A cysteine, the only one in the binding site, lay at the end of a helix in dephospho-CoA kinase from Helicobacter pylori, the enzyme that completes the synthesis of coenzyme A. The binder modelled against this target was a 122-residue nanobody. All structures and binding effects described here were model predictions, and experiments might show otherwise.

Target sequence: MILKNAIALTGGIGTGKSTTLKILESQGYKILDADKIAHQLLQEHRLEIAQRFGSDILEKDILNRKKLGAIVFQNANELKWLEDFLHPLIRECMLKKACELEKNHQAYFLDIPLFFEVGGKKRYPVSRVVLIYAPRALQIERLLERDKLKEAEILQRLACQMDIEQKRAMSDYIIDNSSSLKDLNKQVERFLKTLL

Starting nanobody: AVQLQASGGGFVQPGGSLRLSCAASGFTVSDYNMNWFRQAPGKEREFVSEIQWFGGRTYYADSVKGRFTISRDNSKNTVYLQMNSLRAEDTATYYCAKGGLISFLDGNYLYWGQGTQVTVSS

Residues were numbered sequentially along each chain, with no antibody scheme. Each variant was compared with the parent, the best design up to that point.

The first variant carried F104M in CDR3. The starting nanobody could not be placed reliably on the target, so Phe104 had no assignable partners. The substitution was computed to be unfavorable. Exchanging the ring for a flexible thioether left the placement unresolved, and no contacts explained the loss.

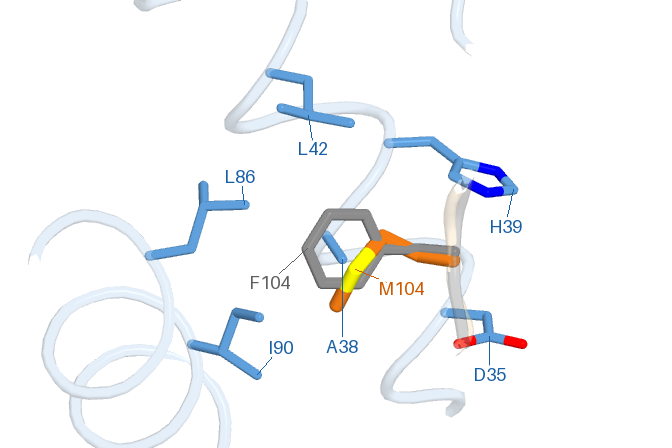
F104M, with the old side chain in gray, the new one in orange, and target residues including Ala38, Leu86 and Ile90 in blue. In every panel, a dashed line is a polar contact in that particular model; a bond that most other predictions lack is treated as absent in the text.

Q52A+S103L replaced two polar residues in CDR2 and CDR3, neither with known partners, by hydrophobic ones. This variant ranked worse. It too lacked a dependable pose, and the two effects could not be separated.

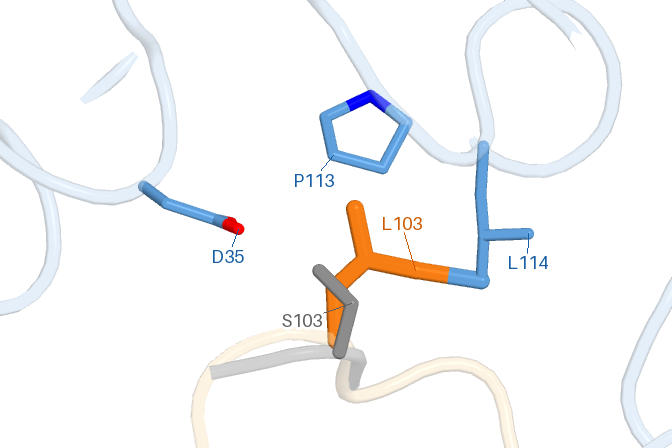
S103L beside target Asp35, Pro113 and Leu114.

In N35A+L101Y, a CDR1 asparagine was shortened and a CDR3 leucine became aromatic, again without prior contacts as a guide. The ranking hardly moved. The complex remained uncertain, and the starting design stayed the parent.

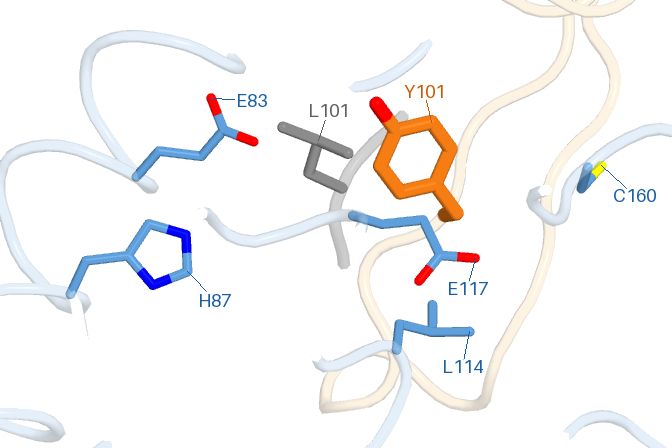
L101Y near target Glu83, His87 and Glu117.

F54N+F104N exchanged two phenylalanines of still undefined role for small amides. The result was a predicted loss. Removing so much hydrophobic surface may have been costly, although there was no reliable structure to confirm this.

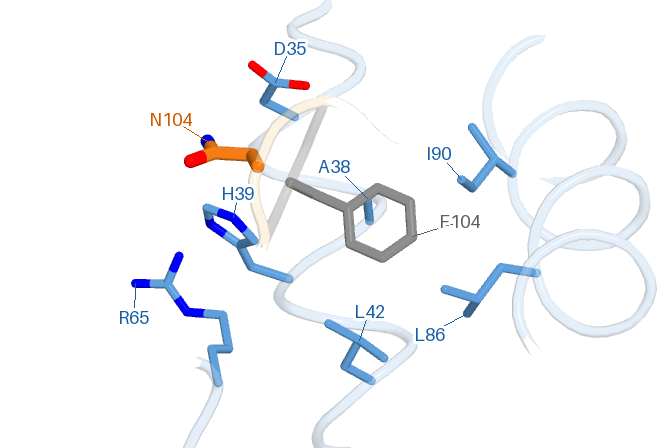
F104N among target Ala38, Leu42, Leu86 and Ile90.

G55E put an acidic side chain on a CDR2 glycine whose surroundings were equally uncertain. The variant was expected to be a weaker binder. With its placement unsettled, either the added charge or the reduced backbone freedom could have been responsible.

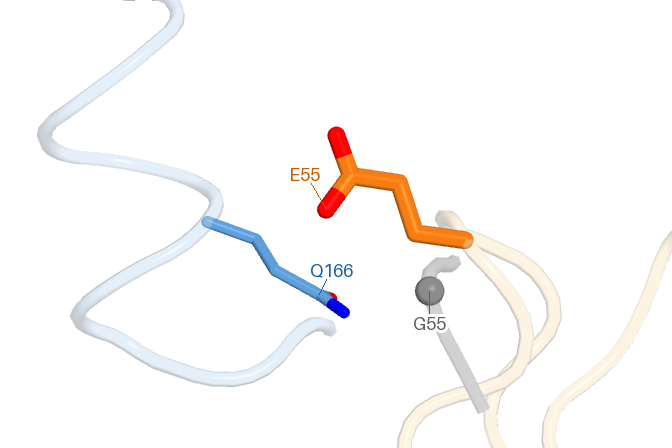
G55E beside target Gln166.

F104Y+N108P altered two CDR3 residues with no established contacts, adding a hydroxyl to one and constraining the backbone at the other. The pair ranked better and became the parent. The nanobody now adopted a defined pose. Its Tyr104 lay against target Ala38, Leu42, Leu86, His87 and Ile90, with a hydrogen bond to His87 and a backbone hydrogen bond to His39, while its Pro108 rested on target Ala70 and Phe73. Tyrosine plausibly suited a hydrophobic pocket containing a polar histidine, and proline may have stiffened the loop, but neither could be credited alone.

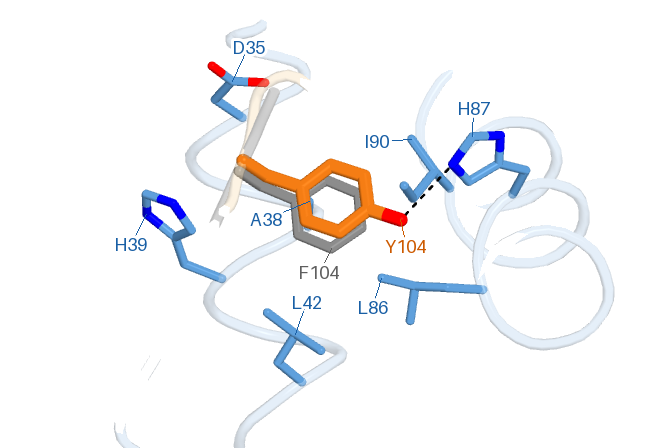
F104Y among target Ala38, His39, Leu86, His87 and Ile90.

L101K changed a CDR3 leucine whose only contact was a backbone hydrogen bond to target Glu83. A slight predicted gain followed, and the substitution was kept. Lys101 reached target Glu117 and hydrogen-bonded to its backbone, while binder Asp106 gained packing against target Arg65. A long, positive side chain probably fitted these acidic surroundings a little better.

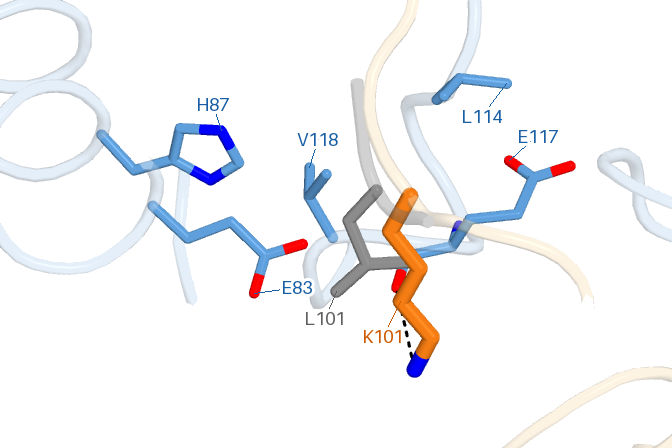
L101K with target Glu83, His87 and Glu117.

L110F enlarged a CDR3 leucine that lay on target Gln156, Ala159 and Cys160. It was computed to be about neutral and was not retained. The ring met the same residues. Elsewhere, new packing, such as that of binder Ile102 on target Phe73, may have been offset by the loss of a hydrogen bond and a salt bridge to target Arg65.

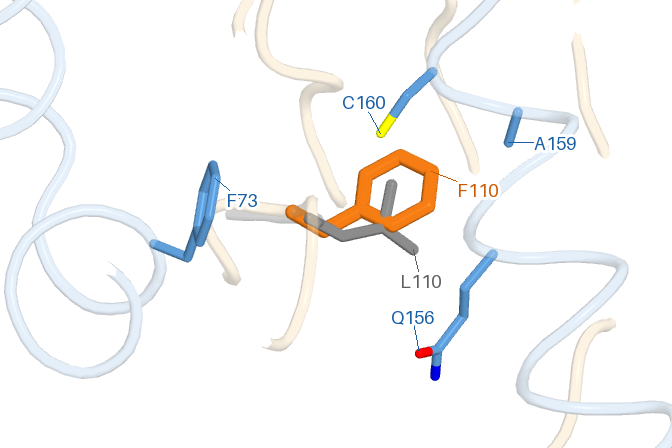
L110F beside target Gln156, Ala159 and Cys160.

N33D+Y111I involved both CDR1 and CDR3. Binder Asn33 had hydrogen-bonded to the backbone of target Ala159 and Gln161, and binder Tyr111 had touched target Gln74 and Ala76. The predicted loss was large, and the nanobody could no longer be positioned with confidence. Aspartate cannot donate hydrogen bonds to backbone carbonyls as asparagine can, which offered one explanation, though losing the tyrosine may also have mattered.

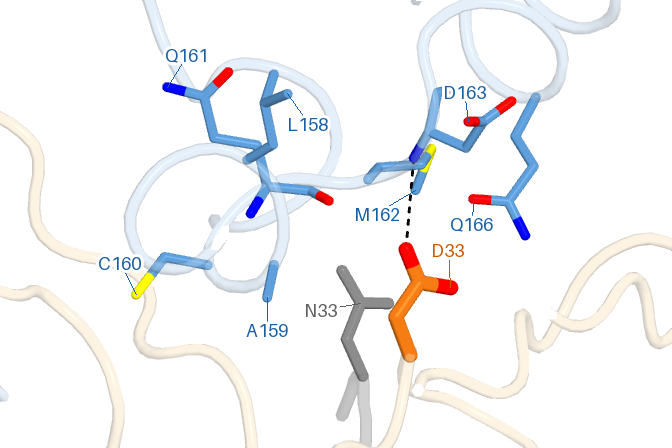
N33D near target Ala159, Gln161 and Asp163.

N33M replaced the same asparagine, and its bonds to the target backbone, with an uncharged, flexible chain. This variant ranked level with the parent and was set aside. Met33 packed along target Cys160, Gln161 and Met162. The hydrogen bonds thus appeared exchangeable for nonpolar contact, suggesting that any harm from aspartate came from its charge or its failure to compensate.

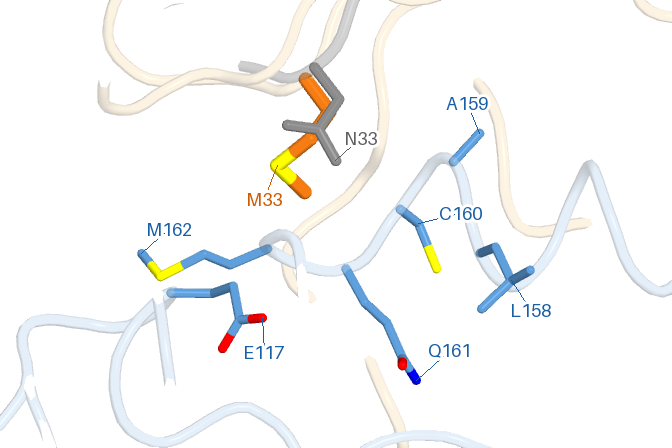
N33M alongside target Cys160, Gln161 and Met162.

I102M+Y109S changed binder Ile102, which touched target Leu79 and Glu83, and binder Tyr109, which lay on target Arg157 and Cys160 and hydrogen-bonded to the arginine. The combination was computed to be unfavorable. Met102 extended to target Phe73 and Leu82 as well, but Ser109, against Phe73 and Cys160, no longer reached Arg157. Bonds to target Arg65 also disappeared. The added packing apparently did not repay the missing ring and polar contacts.

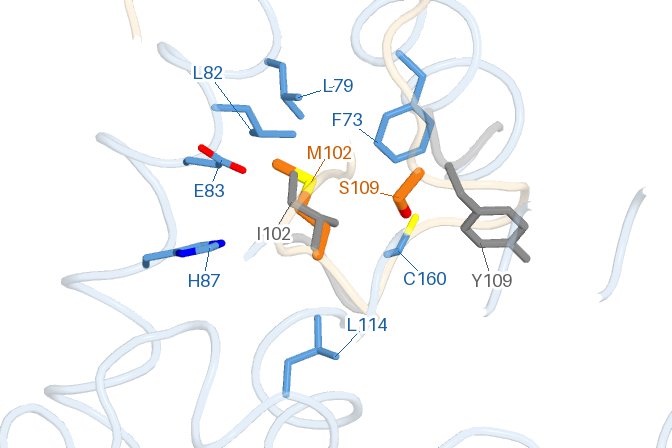
I102M+Y109S with target Phe73, Leu79, Glu83 and Cys160.

In E50I+S103K, the CDR2 glutamate had rested on target Ala159, while the CDR3 serine had sat against target Pro113 and Leu114 and hydrogen-bonded to Asp35. The variant ranked far worse and lost its defined pose. Although lysine might have paired with the aspartate, the space may have admitted only a small residue. The earlier loss with S103L agreed with this reading, but neither substitution was tested alone.

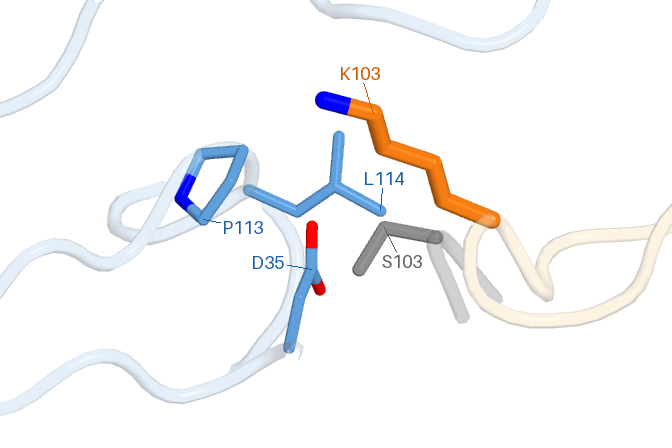
S103K beside target Asp35, Pro113 and Leu114.

W53G+P108G removed a CDR2 tryptophan from target Met162 and the CDR3 proline from target Gly69, Ala70 and Phe73. The predictions indicated a probable loss. Gly53 held no persistent contact, and Gly108 only grazed target Phe73. Reduced packing and looser loops were both plausible costs, despite new contacts from other binder residues.

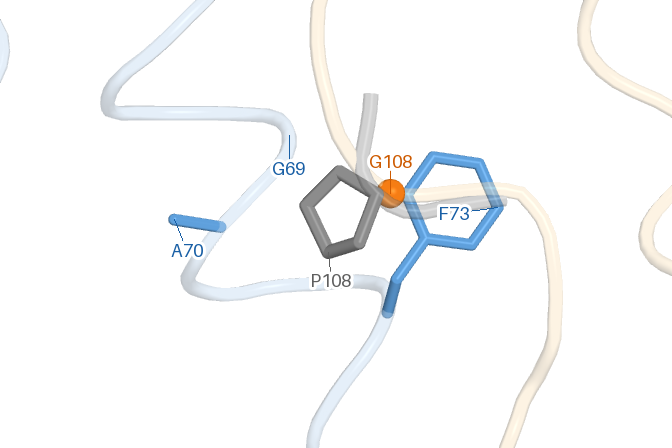
P108G near target Gly69, Ala70 and Phe73.

F54Q+Y59D made two CDR2 aromatics more polar. Binder Phe54 had covered target Met162, Gln166 and Met170, and binder Tyr59 had touched target Arg136 and hydrogen-bonded to Asp163. Predicted binding was essentially unchanged, so the parent stood. Gln54 merely brushed target Gln166, but Asp59 formed a salt bridge with target Arg136, which may have balanced the lost packing.

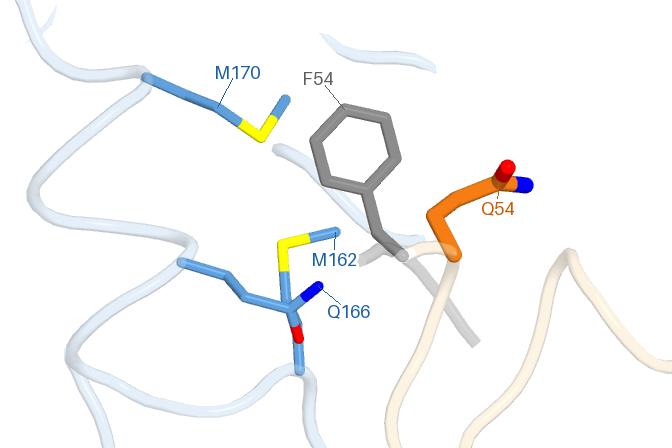
F54Q with target Met162, Gln166 and Met170.

Y32S+G99A paired a CDR1 tyrosine that made no lasting contact with a CDR3 glycine that only skimmed target Ala159 and Cys160. This variant was expected to be a stronger binder, and both substitutions were carried forward. Ser32 remained out of steady contact, whereas the methyl group of Ala99 settled on target Cys160. Filling a small gap while restraining the loop was a reasonable explanation, although an indirect contribution from the serine could not be excluded.

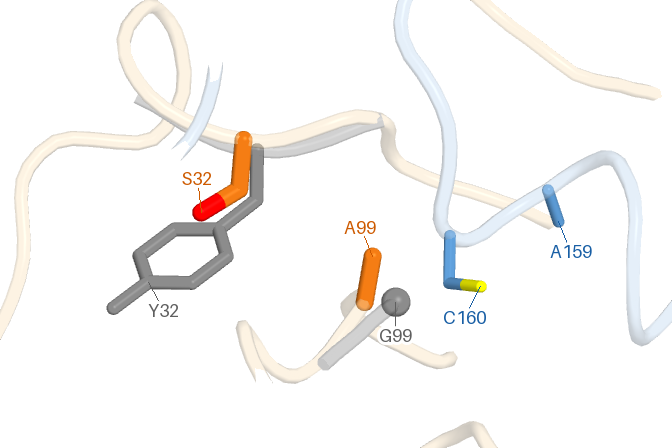
Y32S+G99A with target Ala159 and Cys160.

G100Y+G107Y placed rings on two other CDR3 glycines. Gly100 had lightly touched target Phe73, Leu79, Glu83 and Cys160, and Gly107 had done the same at target Lys66, Gly69 and Ala70. The pair ranked worse, though with some doubt. Both tyrosines packed around target Phe73, but binder Lys101 lost its hydrogen bonds to target Glu83 and Glu117, and binder Tyr104 lost contact with target Leu42. The extra bulk may have displaced the loop.

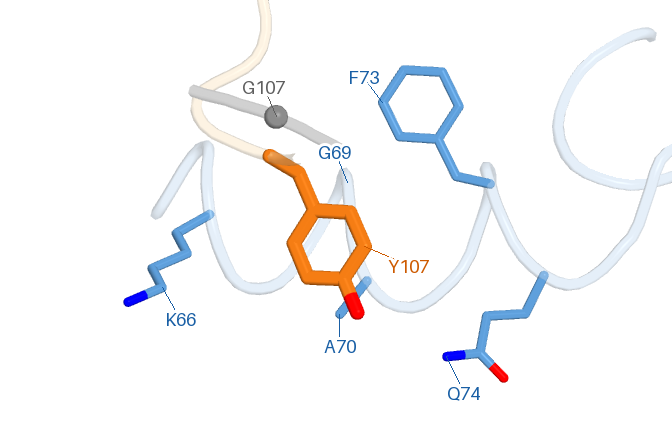
G107Y beside target Gly69, Ala70 and Phe73.

F54N+Y104F took the CDR2 ring off target Met162, Gln166 and Met170 and removed the hydroxyl from binder Tyr104, the hydrogen-bond partner of target His87. A weaker binder was predicted. Asn54 kept contact with target Met162 and a backbone bond to Gln166, but lost Met170. Phe104 stayed in the pocket without engaging the histidine. This supported a role for the hydroxyl, with the caveat that F54N had also featured in an earlier loss.

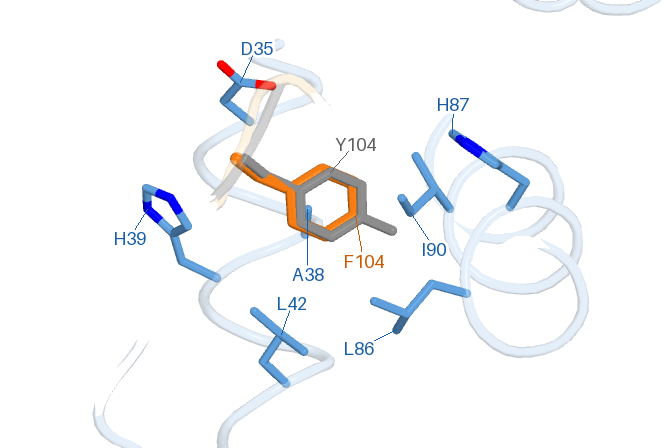
Y104F among target Ala38, Leu86, His87 and Ile90.

P108G+L110F altered the proline lying on target Gly69, Ala70 and Phe73, together with the leucine that now touched only target Gln156 and Ala159. Together they were computed to be unfavorable. Phe110 added contact with target Cys160, while Gly108 scarcely reached target Phe73. Both variants containing P108G had pointed toward a loss, suggesting that the proline's packing or rigidity was useful.

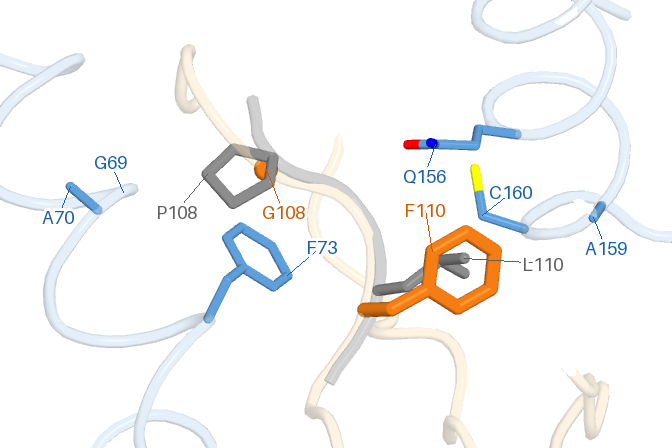
P108G+L110F with target Ala70, Phe73, Gln156 and Cys160.

L110F was then made alone in the same parent, again replacing the leucine on target Gln156 and Ala159. It gave a predicted gain and was adopted. Phe110 kept both partners and added target Cys160. Binder Gly107 gained a backbone hydrogen bond to target Arg157, and binder Pro108 met target Gln156, although a salt bridge between binder Glu44 and target Lys150 was lost. The substitution had been neutral before Y32S+G99A, so its value seemed to depend on that pair, perhaps because Ala99 shared the same target cysteine. The comparison also implicated P108G in the preceding loss.

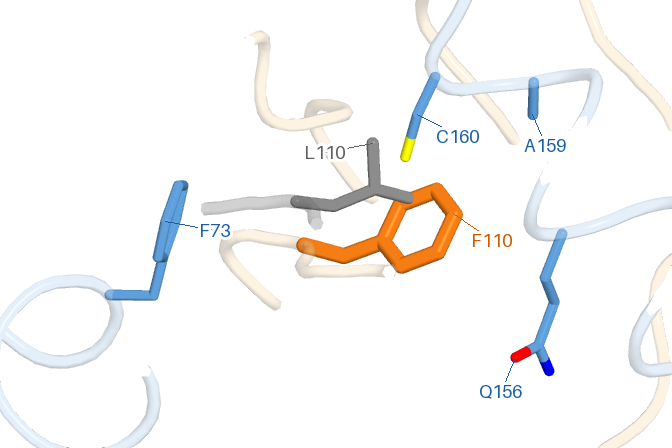
L110F with target Phe73, Gln156, Ala159 and Cys160.

This variant, Y32S+G99A+L101K+F104Y+N108P+L110F, was the best overall. It ranked far better than the starting nanobody and had a confidently predicted interface.

Final nanobody: AVQLQASGGGFVQPGGSLRLSCAASGFTVSDSNMNWFRQAPGKEREFVSEIQWFGGRTYYADSVKGRFTISRDNSKNTVYLQMNSLRAEDTATYYCAKAGKISYLDGPYFYWGQGTQVTVSS

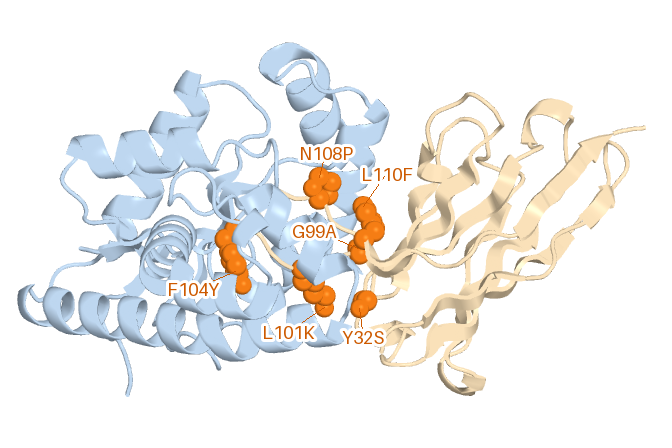
The final complex, with the target in pale blue, the nanobody in pale orange, and side chains that differ from the start as orange spheres.

Taken together, the predictions favored a CDR3 that combined aromatic packing with small or constrained neighbors. Tyrosine at binder position 104 suited the pocket formed by target Ala38, Leu86 and Ile90, where it could hydrogen-bond to His87. Beside it, the small, polar Ser103 fitted against target Asp35, Pro113 and Leu114. The surface around target Cys160 was best covered by binder Ala99 and Phe110, in a design that also carried Ser32. Proline was preferred to glycine at binder position 108, possibly for its shape, since it ended against target Gln156 and Arg157 while binder Tyr109 took over target Gly69 and Phe73. Lysine at position 101 brought only a slight predicted benefit and had no evident contact in the final model.

Outside CDR3, the favored binder engaged the target stretch from Ala159 to Met170 through hydrogen bonds from its Asn33 and Gln52, packing from its Trp53 and Phe54, and a salt bridge from its Arg57 to target Asp163. Methionine at position 33 was tolerated, as was F54Q+Y59D. The predictions weighed most heavily against the pairs that put a charge at binder position 33 or 103. They also disfavored variants that removed the ring at 104 or 109 or put glutamate at 55 and, less certainly, the one that loaded both Gly100 and Gly107 with bulky side chains.